Student: The target is the Tol-pal system-associated acyl-CoA thioesterase from Alphaproteobacteria.

Its sequence is: MTKIHQLPVRVYYEDTDAGGIVYHASYIRFAERGRTEMLRDAGFEHAQLFKEQGIAFAVVAMNINFRSPAKLDELLVVKTSISRLGGASMDMQQDIYRGGDLICEIKVTLVCIDNALKAVRLPQAVRDLFKSEV

The starting antibody Fv, numbered sequentially along each chain, is: VH: QVQLVQSGAEVKKPGASVKVSCKAFGYPFTARKIHWVRQAPGQGLEWVGWIDTRSGNTNYAQKFQGRVTMTRDTSISTAYMELSRLRSDDTAVYYCARQRPGTGDFPIWGQGTMVTVSS VL: DIQMTQSPSSVSASVGDRVTIACRASESIEYRLNWYQQRPGKAPQLLIYAASLLESGVPSRFSGSGSGTDFTLTINSLQPEDFATYYCQQVYTESTTFGGGTKLEIK

Predicted structure:
Amino acid sequence: MTKIHQLPVRVYYEDTDAGGIVYHASYIRFAERGRTEMLRDAGFEHAQLFKEQGIAFAVVAMNINFRSPAKLDELLVVKTSISRLGGASMDMQQDIYRGGDLICEIKVTLVCIDNALKAVRLPQAVRDLFKSEV
Amino acid sequence: QVQLVQSGAEVKKPGASVKVSCKAFGYPFTARKIHWVRQAPGQGLEWVGWIDTRSGNTNYAQKFQGRVTMTRDTSISTAYMELSRLRSDDTAVYYCARQRPGTGDFPIWGQGTMVTVSS
Amino acid sequence: DIQMTQSPSSVSASVGDRVTIACRASESIEYRLNWYQQRPGKAPQLLIYAASLLESGVPSRFSGSGSGTDFTLTINSLQPEDFATYYCQQVYTESTTFGGGTKLEIK
Repeated sequence: MTKIHQLPVRVYYEDTDAGGIVYHASYIRFAERGRTEMLRDAGFEHAQLFKEQGIAFAVVAMNINFRSPAKLDELLVVKTSISRLGGASMDMQQDIYRGGDLICEIKVTLVCIDNALKAVRLPQAVRDLFKSEV
Repeated sequence: QVQLVQSGAEVKKPGASVKVSCKAFGYPFTARKIHWVRQAPGQGLEWVGWIDTRSGNTNYAQKFQGRVTMTRDTSISTAYMELSRLRSDDTAVYYCARQRPGTGDFPIWGQGTMVTVSS
Repeated sequence: DIQMTQSPSSVSASVGDRVTIACRASESIEYRLNWYQQRPGKAPQLLIYAASLLESGVPSRFSGSGSGTDFTLTINSLQPEDFATYYCQQVYTESTTFGGGTKLEIK
């Protein structure tokens, strides 16, 4: 079973429309924060990987289902897990909750790329994250 | 497997120093902070300080400022805590713990190192 | 420094009971509150982080709640292995602090 990473995210004014409801695009940003913090928990930062190894991750596909709205001041939890691991790519499941309620489902495909934007093999540490045990 | 393994028990006289080691296994030693927490017999948990394993920057509890030094050696994935001018009330189990960077909790702890300070 | 006050300092309960343990911060720490279990002779183990998020492998009978200054750890249907001391910890500041602990004794 793939380990699930959890990130609490507070909804701020900048995340909402005039009615205090979270913009659809805000969920994409919450998801990206979740992926970033999952990588950081494994000991890796995007800026450091790029500076030291010349690699980055690009989103190449995303499927989003909006189940119910979130509102200003609510505390959400982004749950992130790896659902499929390829040579240069990976699929992640990212489910966003308010308490026990699932409010947004995201499936994302990432590709590891170099500074010439060519696909390269996933770093060993990222591959190990899929198999990590505590 | 992810774990922190600490050096063995120490017995010291008042006025001496002790240096406890904490070796990381099973993940990159690039975790941003290793914390040290002590527990005197029958007492609660007391935070001593942290070290950022990448930069070497430290932050010590005021109570220990001037007596504690935290260092690390990234080539062997090991953090150290040295406590000087030991007193009998420094007798405690000393733990190292790895902090999760996003949420700040301590999911991984070492097994503890008993330091006994007695005449 | 942010002071963390736990209550009660000890509690006796029977298997199957519901137990609540309180933790109060001297100023708001938002949701940045963790709970640890420490069995005799063992290192502390993380139960709950960010006030309410259950750590992997922790039984669902444990739950955390609260925000701001007042926090609660709840054990639903107490089990014999839950005999331990419980600590809260704030991580709102870089100079983290722990509560004084609550010893849970099984009748």

Tutor: The structures and outcomes here are model predictions, so experiments might show something different.

Student: Would the light-chain Leu54Ser variant be a stronger or a weaker candidate for binding the target?

Tutor: Neither; it is predicted to be about equivalent. Leu54, in CDR-L2, hydrogen-bonds to target Gln6 through its backbone, while serine only grazes that residue. The leucine side chain seems to matter little. The starting design remains the parent, the best so far and the basis for the next trial.

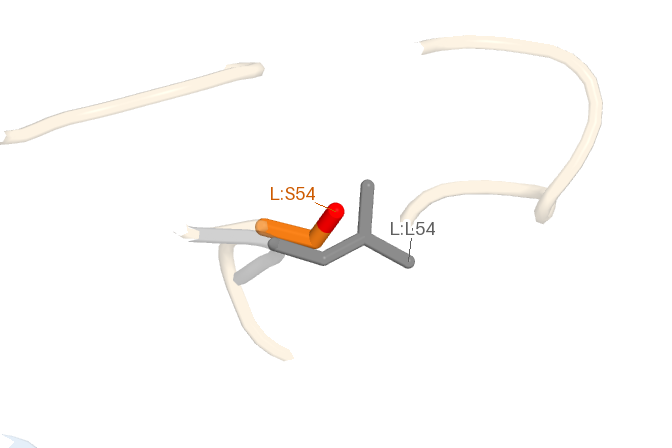
Light-chain Leu54Ser, with the old side chain gray and the new one orange; target residues, blue in close-ups, are too distant to appear here. Only one of the repeated predictions is pictured each time, with dashes for its possible hydrogen bonds; some don't hold up in repeat predictions, and the text doesn't count them.

Student: What's your verdict on heavy-chain Arg54Lys with light-chain Thr93Ser: a help, a hindrance, or neither?

Tutor: A large hindrance, by the prediction. In the parent, Arg54 in CDR-H2 forms a salt bridge with target Glu45, and Thr93 in CDR-L3 has no lasting contact. Lysine keeps the positive charge, yet the variant cannot be placed reliably on the target. This trial alone cannot assign the blame.

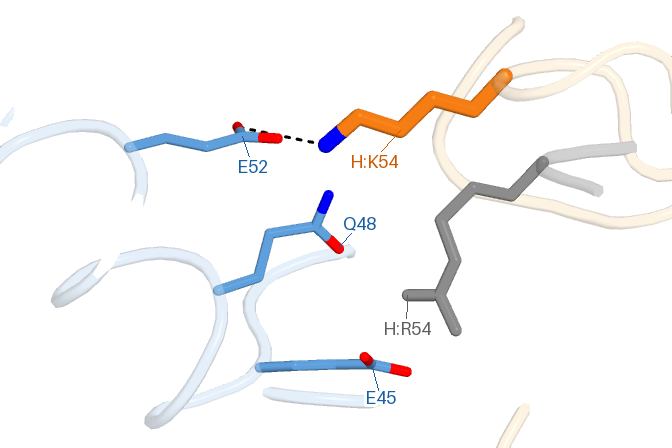
Heavy-chain Arg54Lys, with target Glu45, Gln48 and Glu52.

Student: What's light-chain Tyr31Ile likely to do to binding?

Tutor: It is predicted to diminish it greatly. Tyr31, in CDR-L1, rests against target Pro8 and Leu75, and with isoleucine no dependable complex emerges. A broad aromatic ring probably covers this nonpolar patch better than a shorter, branched side chain.

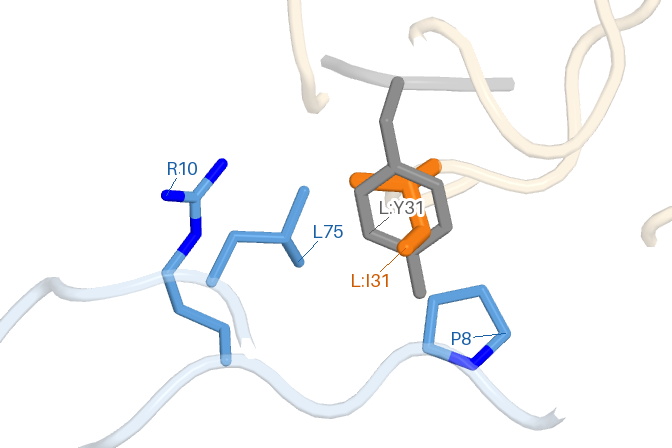
Light-chain Tyr31Ile, with target Pro8, Arg10 and Leu75.

Student: Is light-chain Thr93Ser alone likely to hurt the interaction?

Tutor: No, the predicted interaction stays about the same. Neither residue makes steady contact with the target. That points to heavy-chain Arg54Lys, or the combination, as the trouble in the earlier pair. The parent is unchanged.

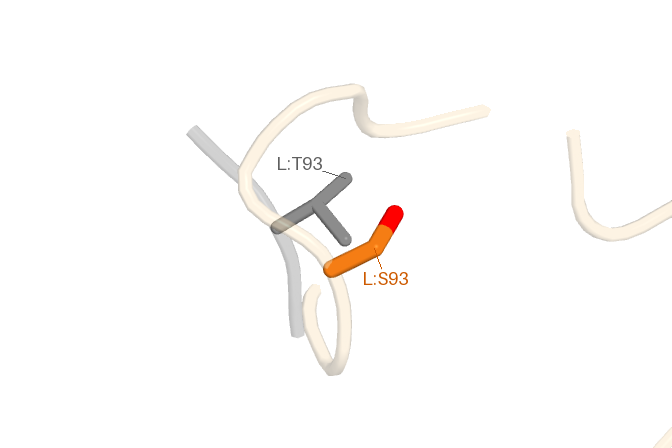
Light-chain Thr93Ser, with no target residue near enough to draw.

Student: If heavy-chain Gly102Ala were the only difference from the parent, would binding remain the same?

Tutor: No, it is predicted to increase. This CDR-H3 glycine only brushes target Glu37, whereas alanine settles against that helix residue. The added methyl group plausibly fills a small gap, although neighbouring heavy-chain Pro101 loses its contact with target Asp41. Ala102 is carried forward in the new parent.

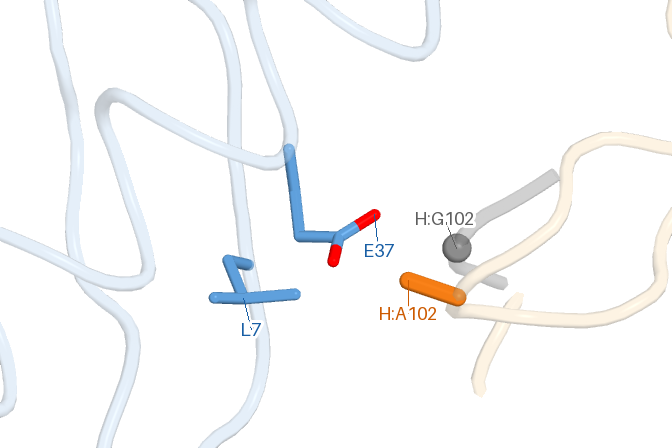
Heavy-chain Gly102Ala, with target Leu7 and Glu37.

Student: Is the interaction likely to be reinforced by light-chain Glu94Asp?

Tutor: No, the prediction leaves it much as it is. This CDR-L3 position has no consistent target contact with either acid, so shortening the side chain presumably disturbs little. The parent keeps Glu94.

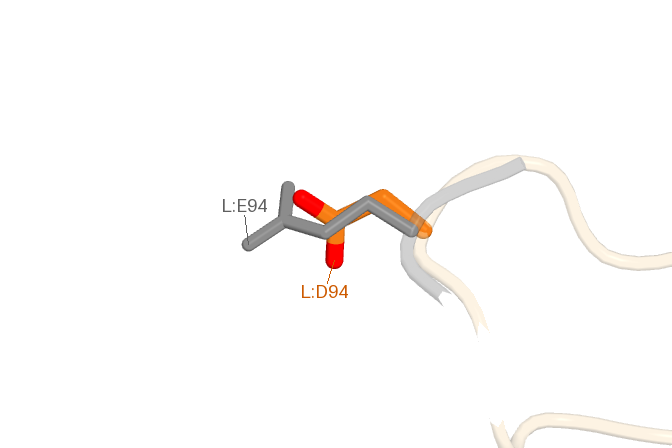
Light-chain Glu94Asp, with no target residue near enough to draw.

Student: Would heavy-chain Arg54Gly make a stronger or a weaker candidate?

Tutor: Neither; it seems equivalent in the prediction. Glycine gives up the salt bridge to target Glu45 and puts nothing in its place. The bridge therefore looks dispensable, at least in this parent, and the contacts do not explain why the earlier lysine variant fares so badly. Arg54 stays.

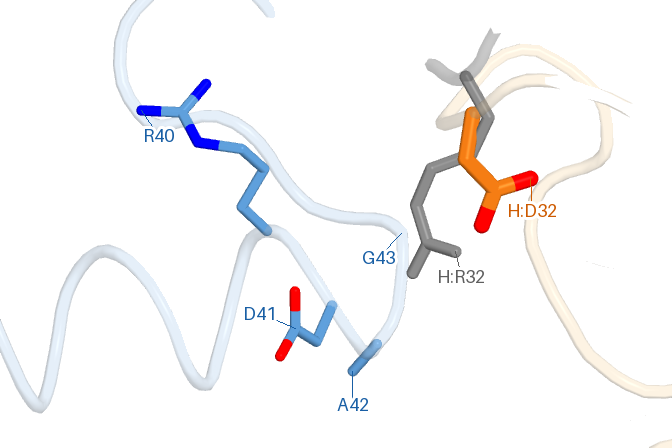
Heavy-chain Arg32Asp, with target Arg40, Asp41, Ala42 and Gly43.

Student: And the trial just before that glycine mutation, on the same parent: is heavy-chain Arg32Asp with light-chain Ala50Ile a help, a hindrance, or neither?

Tutor: A large predicted hindrance. Arg32, in CDR-H1, hydrogen-bonds to the backbone of target Arg40 and Asp41 and leans on Asp41. Ala50, in CDR-L2, just reaches target Pro8. The variant has no trustworthy bound arrangement. Aspartate might be repelled by Asp41, or isoleucine might crowd Pro8, but the two effects cannot be separated.

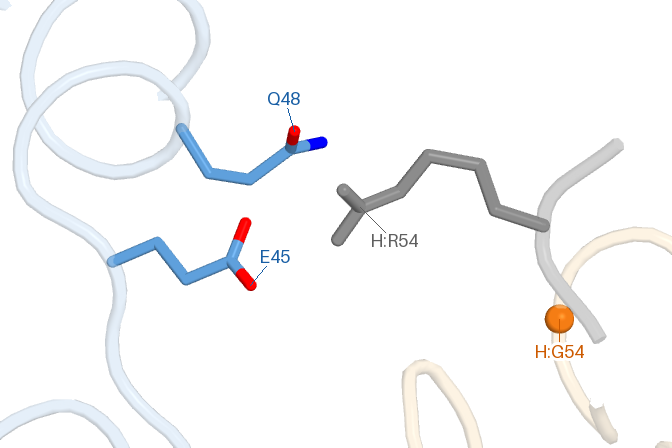
Heavy-chain Arg54Gly, with target Glu45 and Gln48.

Student: What's light-chain Tyr31Val likely to do to binding?

Tutor: Diminish it, according to the prediction. Valine keeps the contact with target Leu75 but loses Pro8, which fits the idea that the ring spans both. The contacts do not reveal why it suffers less than isoleucine.

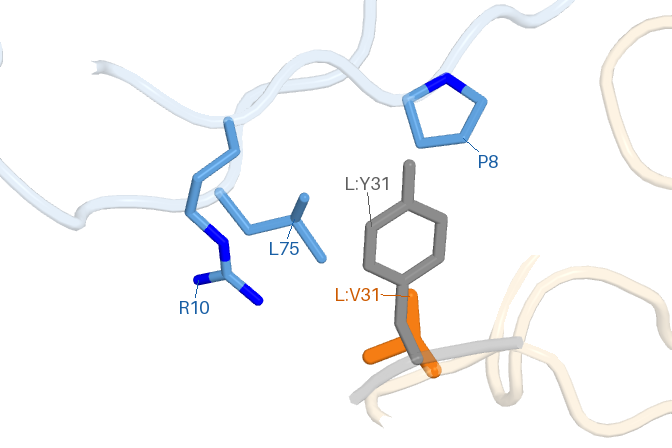
Light-chain Tyr31Val, with target Pro8, Arg10 and Leu75.

Student: Is heavy-chain Ala31Tyr likely to hurt the interaction?

Tutor: No, the modelled interaction stays about the same. Ala31, in CDR-H1, lies against target Gly43, and tyrosine extends that contact to Glu45 and Gln48. Laying a ring against these polar side chains apparently earns little, so the parent keeps alanine.

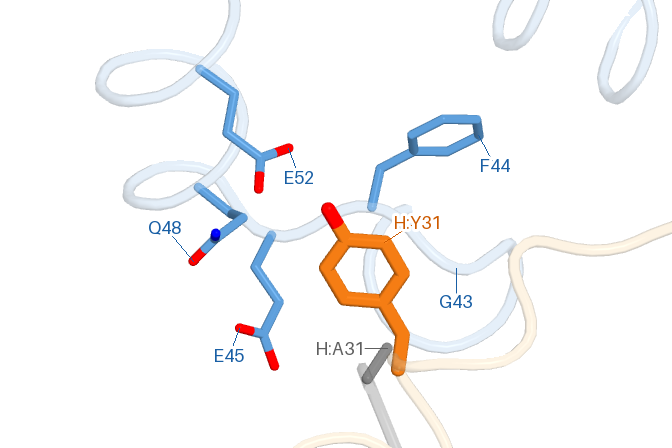
Heavy-chain Ala31Tyr, with target Gly43, Phe44, Glu45, Gln48 and Glu52.

Student: If light-chain Tyr31Leu were the only difference from the parent, would binding remain the same?

Tutor: No, it is predicted to fall sharply. Tyrosine's fit against target Pro8 and Leu75 gives way to a complex too uncertain to interpret. Isoleucine, valine and leucine all do worse, suggesting that hydrophobicity alone is not enough and that tyrosine's shape or reach matters.

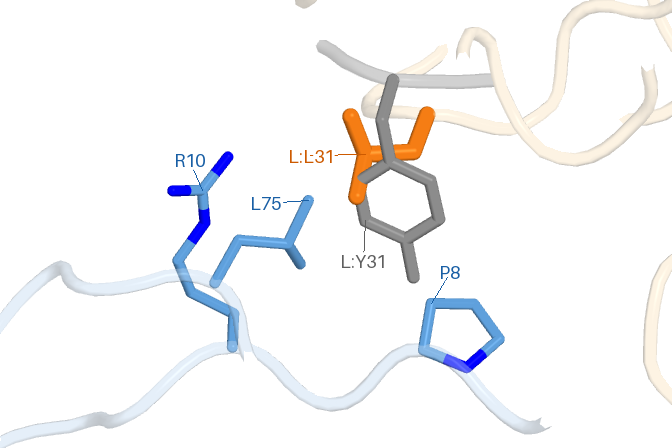
Light-chain Tyr31Leu, with target Pro8, Arg10 and Leu75.

Student: Is the interaction likely to be reinforced by heavy-chain Arg100Asn?

Tutor: No, it is predicted to be severely undermined. Arg100, in CDR-H3, lies against target Asp41 and forms a salt bridge with it. With asparagine, the antibody finds no convincing position. The mutation removes both length and charge, and either loss could be responsible.

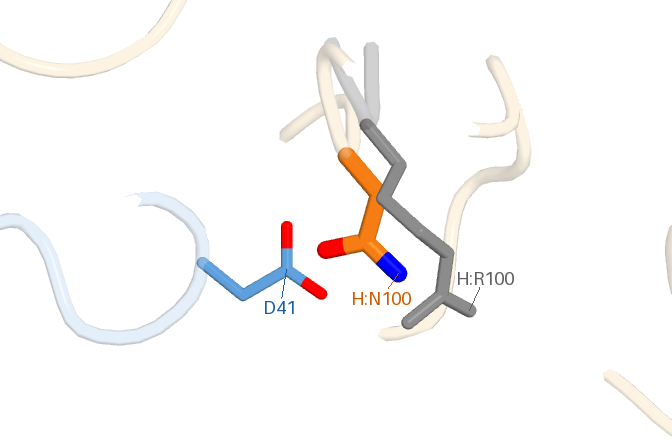
Heavy-chain Arg100Asn, with target Asp41.

Student: Would the light-chain Glu30Asp variant be a stronger or a weaker candidate?

Tutor: Stronger, the prediction suggests. Glu30, in CDR-L1, has no stable partner on the target, but aspartate forms a salt bridge with target Arg10. The charge is unchanged, so the shorter, less flexible side chain probably holds it in a better place. Asp30 joins the parent.

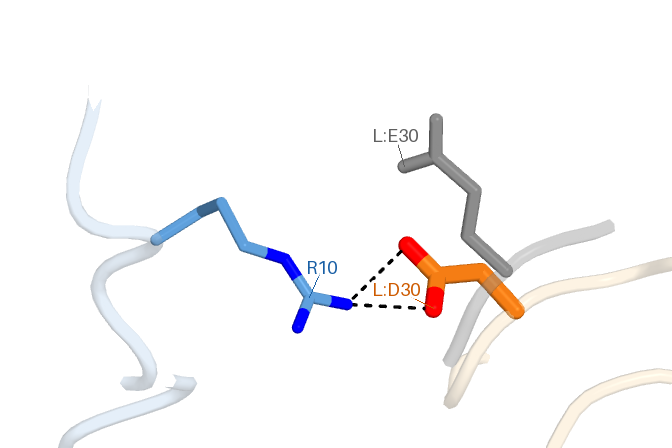
Light-chain Glu30Asp, with target Arg10.

Student: What's your verdict on heavy-chain Arg32Phe: a help, a hindrance, or neither?

Tutor: A predicted help. In this parent, arginine touches target Asp41 and hydrogen-bonds to its backbone. Phenylalanine gives up that bond but lies against both Asp41 and Gly43. A flat ring may suit this spot, where the helix runs into a loop and glycine leaves the backbone accessible. Phe32 is carried forward.

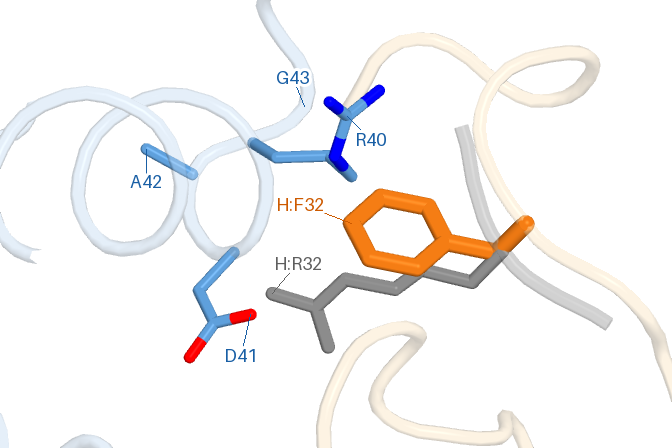
Heavy-chain Arg32Phe, with target Arg40, Asp41, Ala42 and Gly43.

Student: What are heavy-chain Ala31His and Ala102Ser together likely to do to binding?

Tutor: They are predicted to enhance it. His31 keeps alanine's contact with target Gly43 and adds hydrogen bonds to the Gly43 backbone and to Gln48. Ser102 still sits against target Glu37 and now hydrogen-bonds to Asp41 through both backbone and side chain.

Elsewhere, heavy-chain Pro101 regains its contact with target Asp41 and light-chain Leu53 reaches target Pro8. Heavy-chain Arg100 loses its salt bridge but still touches Asp41, hinting that its value goes beyond charge pairing. The new hydrogen bonds plausibly drive the gain, though neither mutation can be credited alone. Both enter the parent.

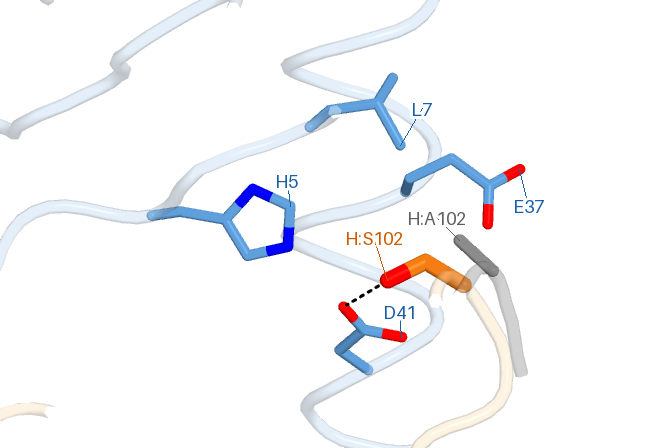
Heavy-chain Ala102Ser, with target His5, Leu7, Glu37 and Asp41.

Student: Is light-chain Leu53Arg likely to hurt the interaction?

Tutor: Yes, it is predicted to hurt it badly. Leu53, in CDR-L2, nestles against target Gln6, Pro8 and Val77. Arginine still touches Gln6 and Val77, and even hydrogen-bonds to Gln6, but it loses Pro8 and brings a positive charge near target Lys79. Light-chain Tyr49 and the light-chain Leu54 backbone also lose their hydrogen bonds to Gln6. Repulsion and these losses probably outweigh the new bond.

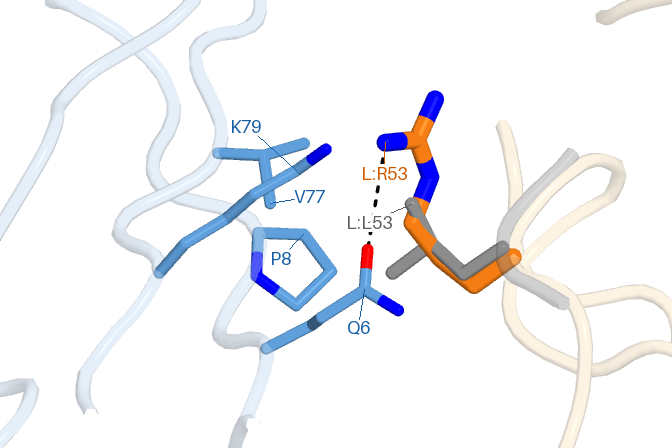
Light-chain Leu53Arg, with target Gln6, Pro8, Val77 and Lys79.

Student: Which design is best overall?

Tutor: The one carrying heavy-chain Ala31His, Arg32Phe and Gly102Ser, the last by way of alanine, together with light-chain Glu30Asp. It is predicted to bind far better than the start, with a confidently modelled interface.

Its sequence is: VH: QVQLVQSGAEVKKPGASVKVSCKAFGYPFTHFKIHWVRQAPGQGLEWVGWIDTRSGNTNYAQKFQGRVTMTRDTSISTAYMELSRLRSDDTAVYYCARQRPSTGDFPIWGQGTMVTVSS VL: DIQMTQSPSSVSASVGDRVTIACRASESIDYRLNWYQQRPGKAPQLLIYAASLLESGVPSRFSGSGSGTDFTLTINSLQPEDFATYYCQQVYTESTTFGGGTKLEIK

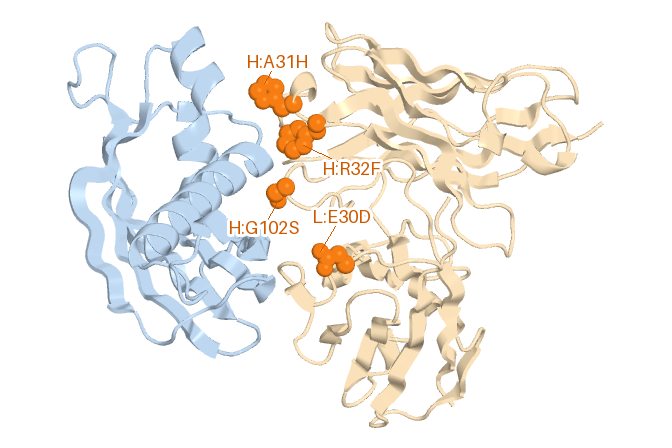
The whole final complex, with the target pale blue, the binder pale orange and side chains that differ from the start as orange spheres.

Student: So what does this target want from a binder?

Tutor: The predictions favor covering two areas. On the target's strands, they favor tyrosine at light-chain 31 across Pro8 and Leu75, and nonpolar leucine at light-chain 53 against Gln6, Pro8 and Val77. A short acid at light-chain 30 pairs with target Arg10, while light-chain Tyr49 and the light-chain 54 backbone hydrogen-bond to Gln6.

Along the target's stretch from Glu37 to Gln48, they favor an aromatic ring at heavy-chain 32 and the long arginine at heavy-chain 100, both against Asp41, with heavy-chain Pro101 alongside. Heavy-chain 102 does better with a small side chain than with glycine, and best as serine combined with a hydrogen-bonding histidine at heavy-chain 31.

They disfavor branched aliphatic residues at light-chain 31, arginine at light-chain 53 and asparagine at heavy-chain 100. Aspartate at heavy-chain 32, lysine at heavy-chain 54 and isoleucine at light-chain 50 are suspect, though each appears only in a pair. The mutations tried at light-chain 54, 93 and 94 make little predicted difference on their own.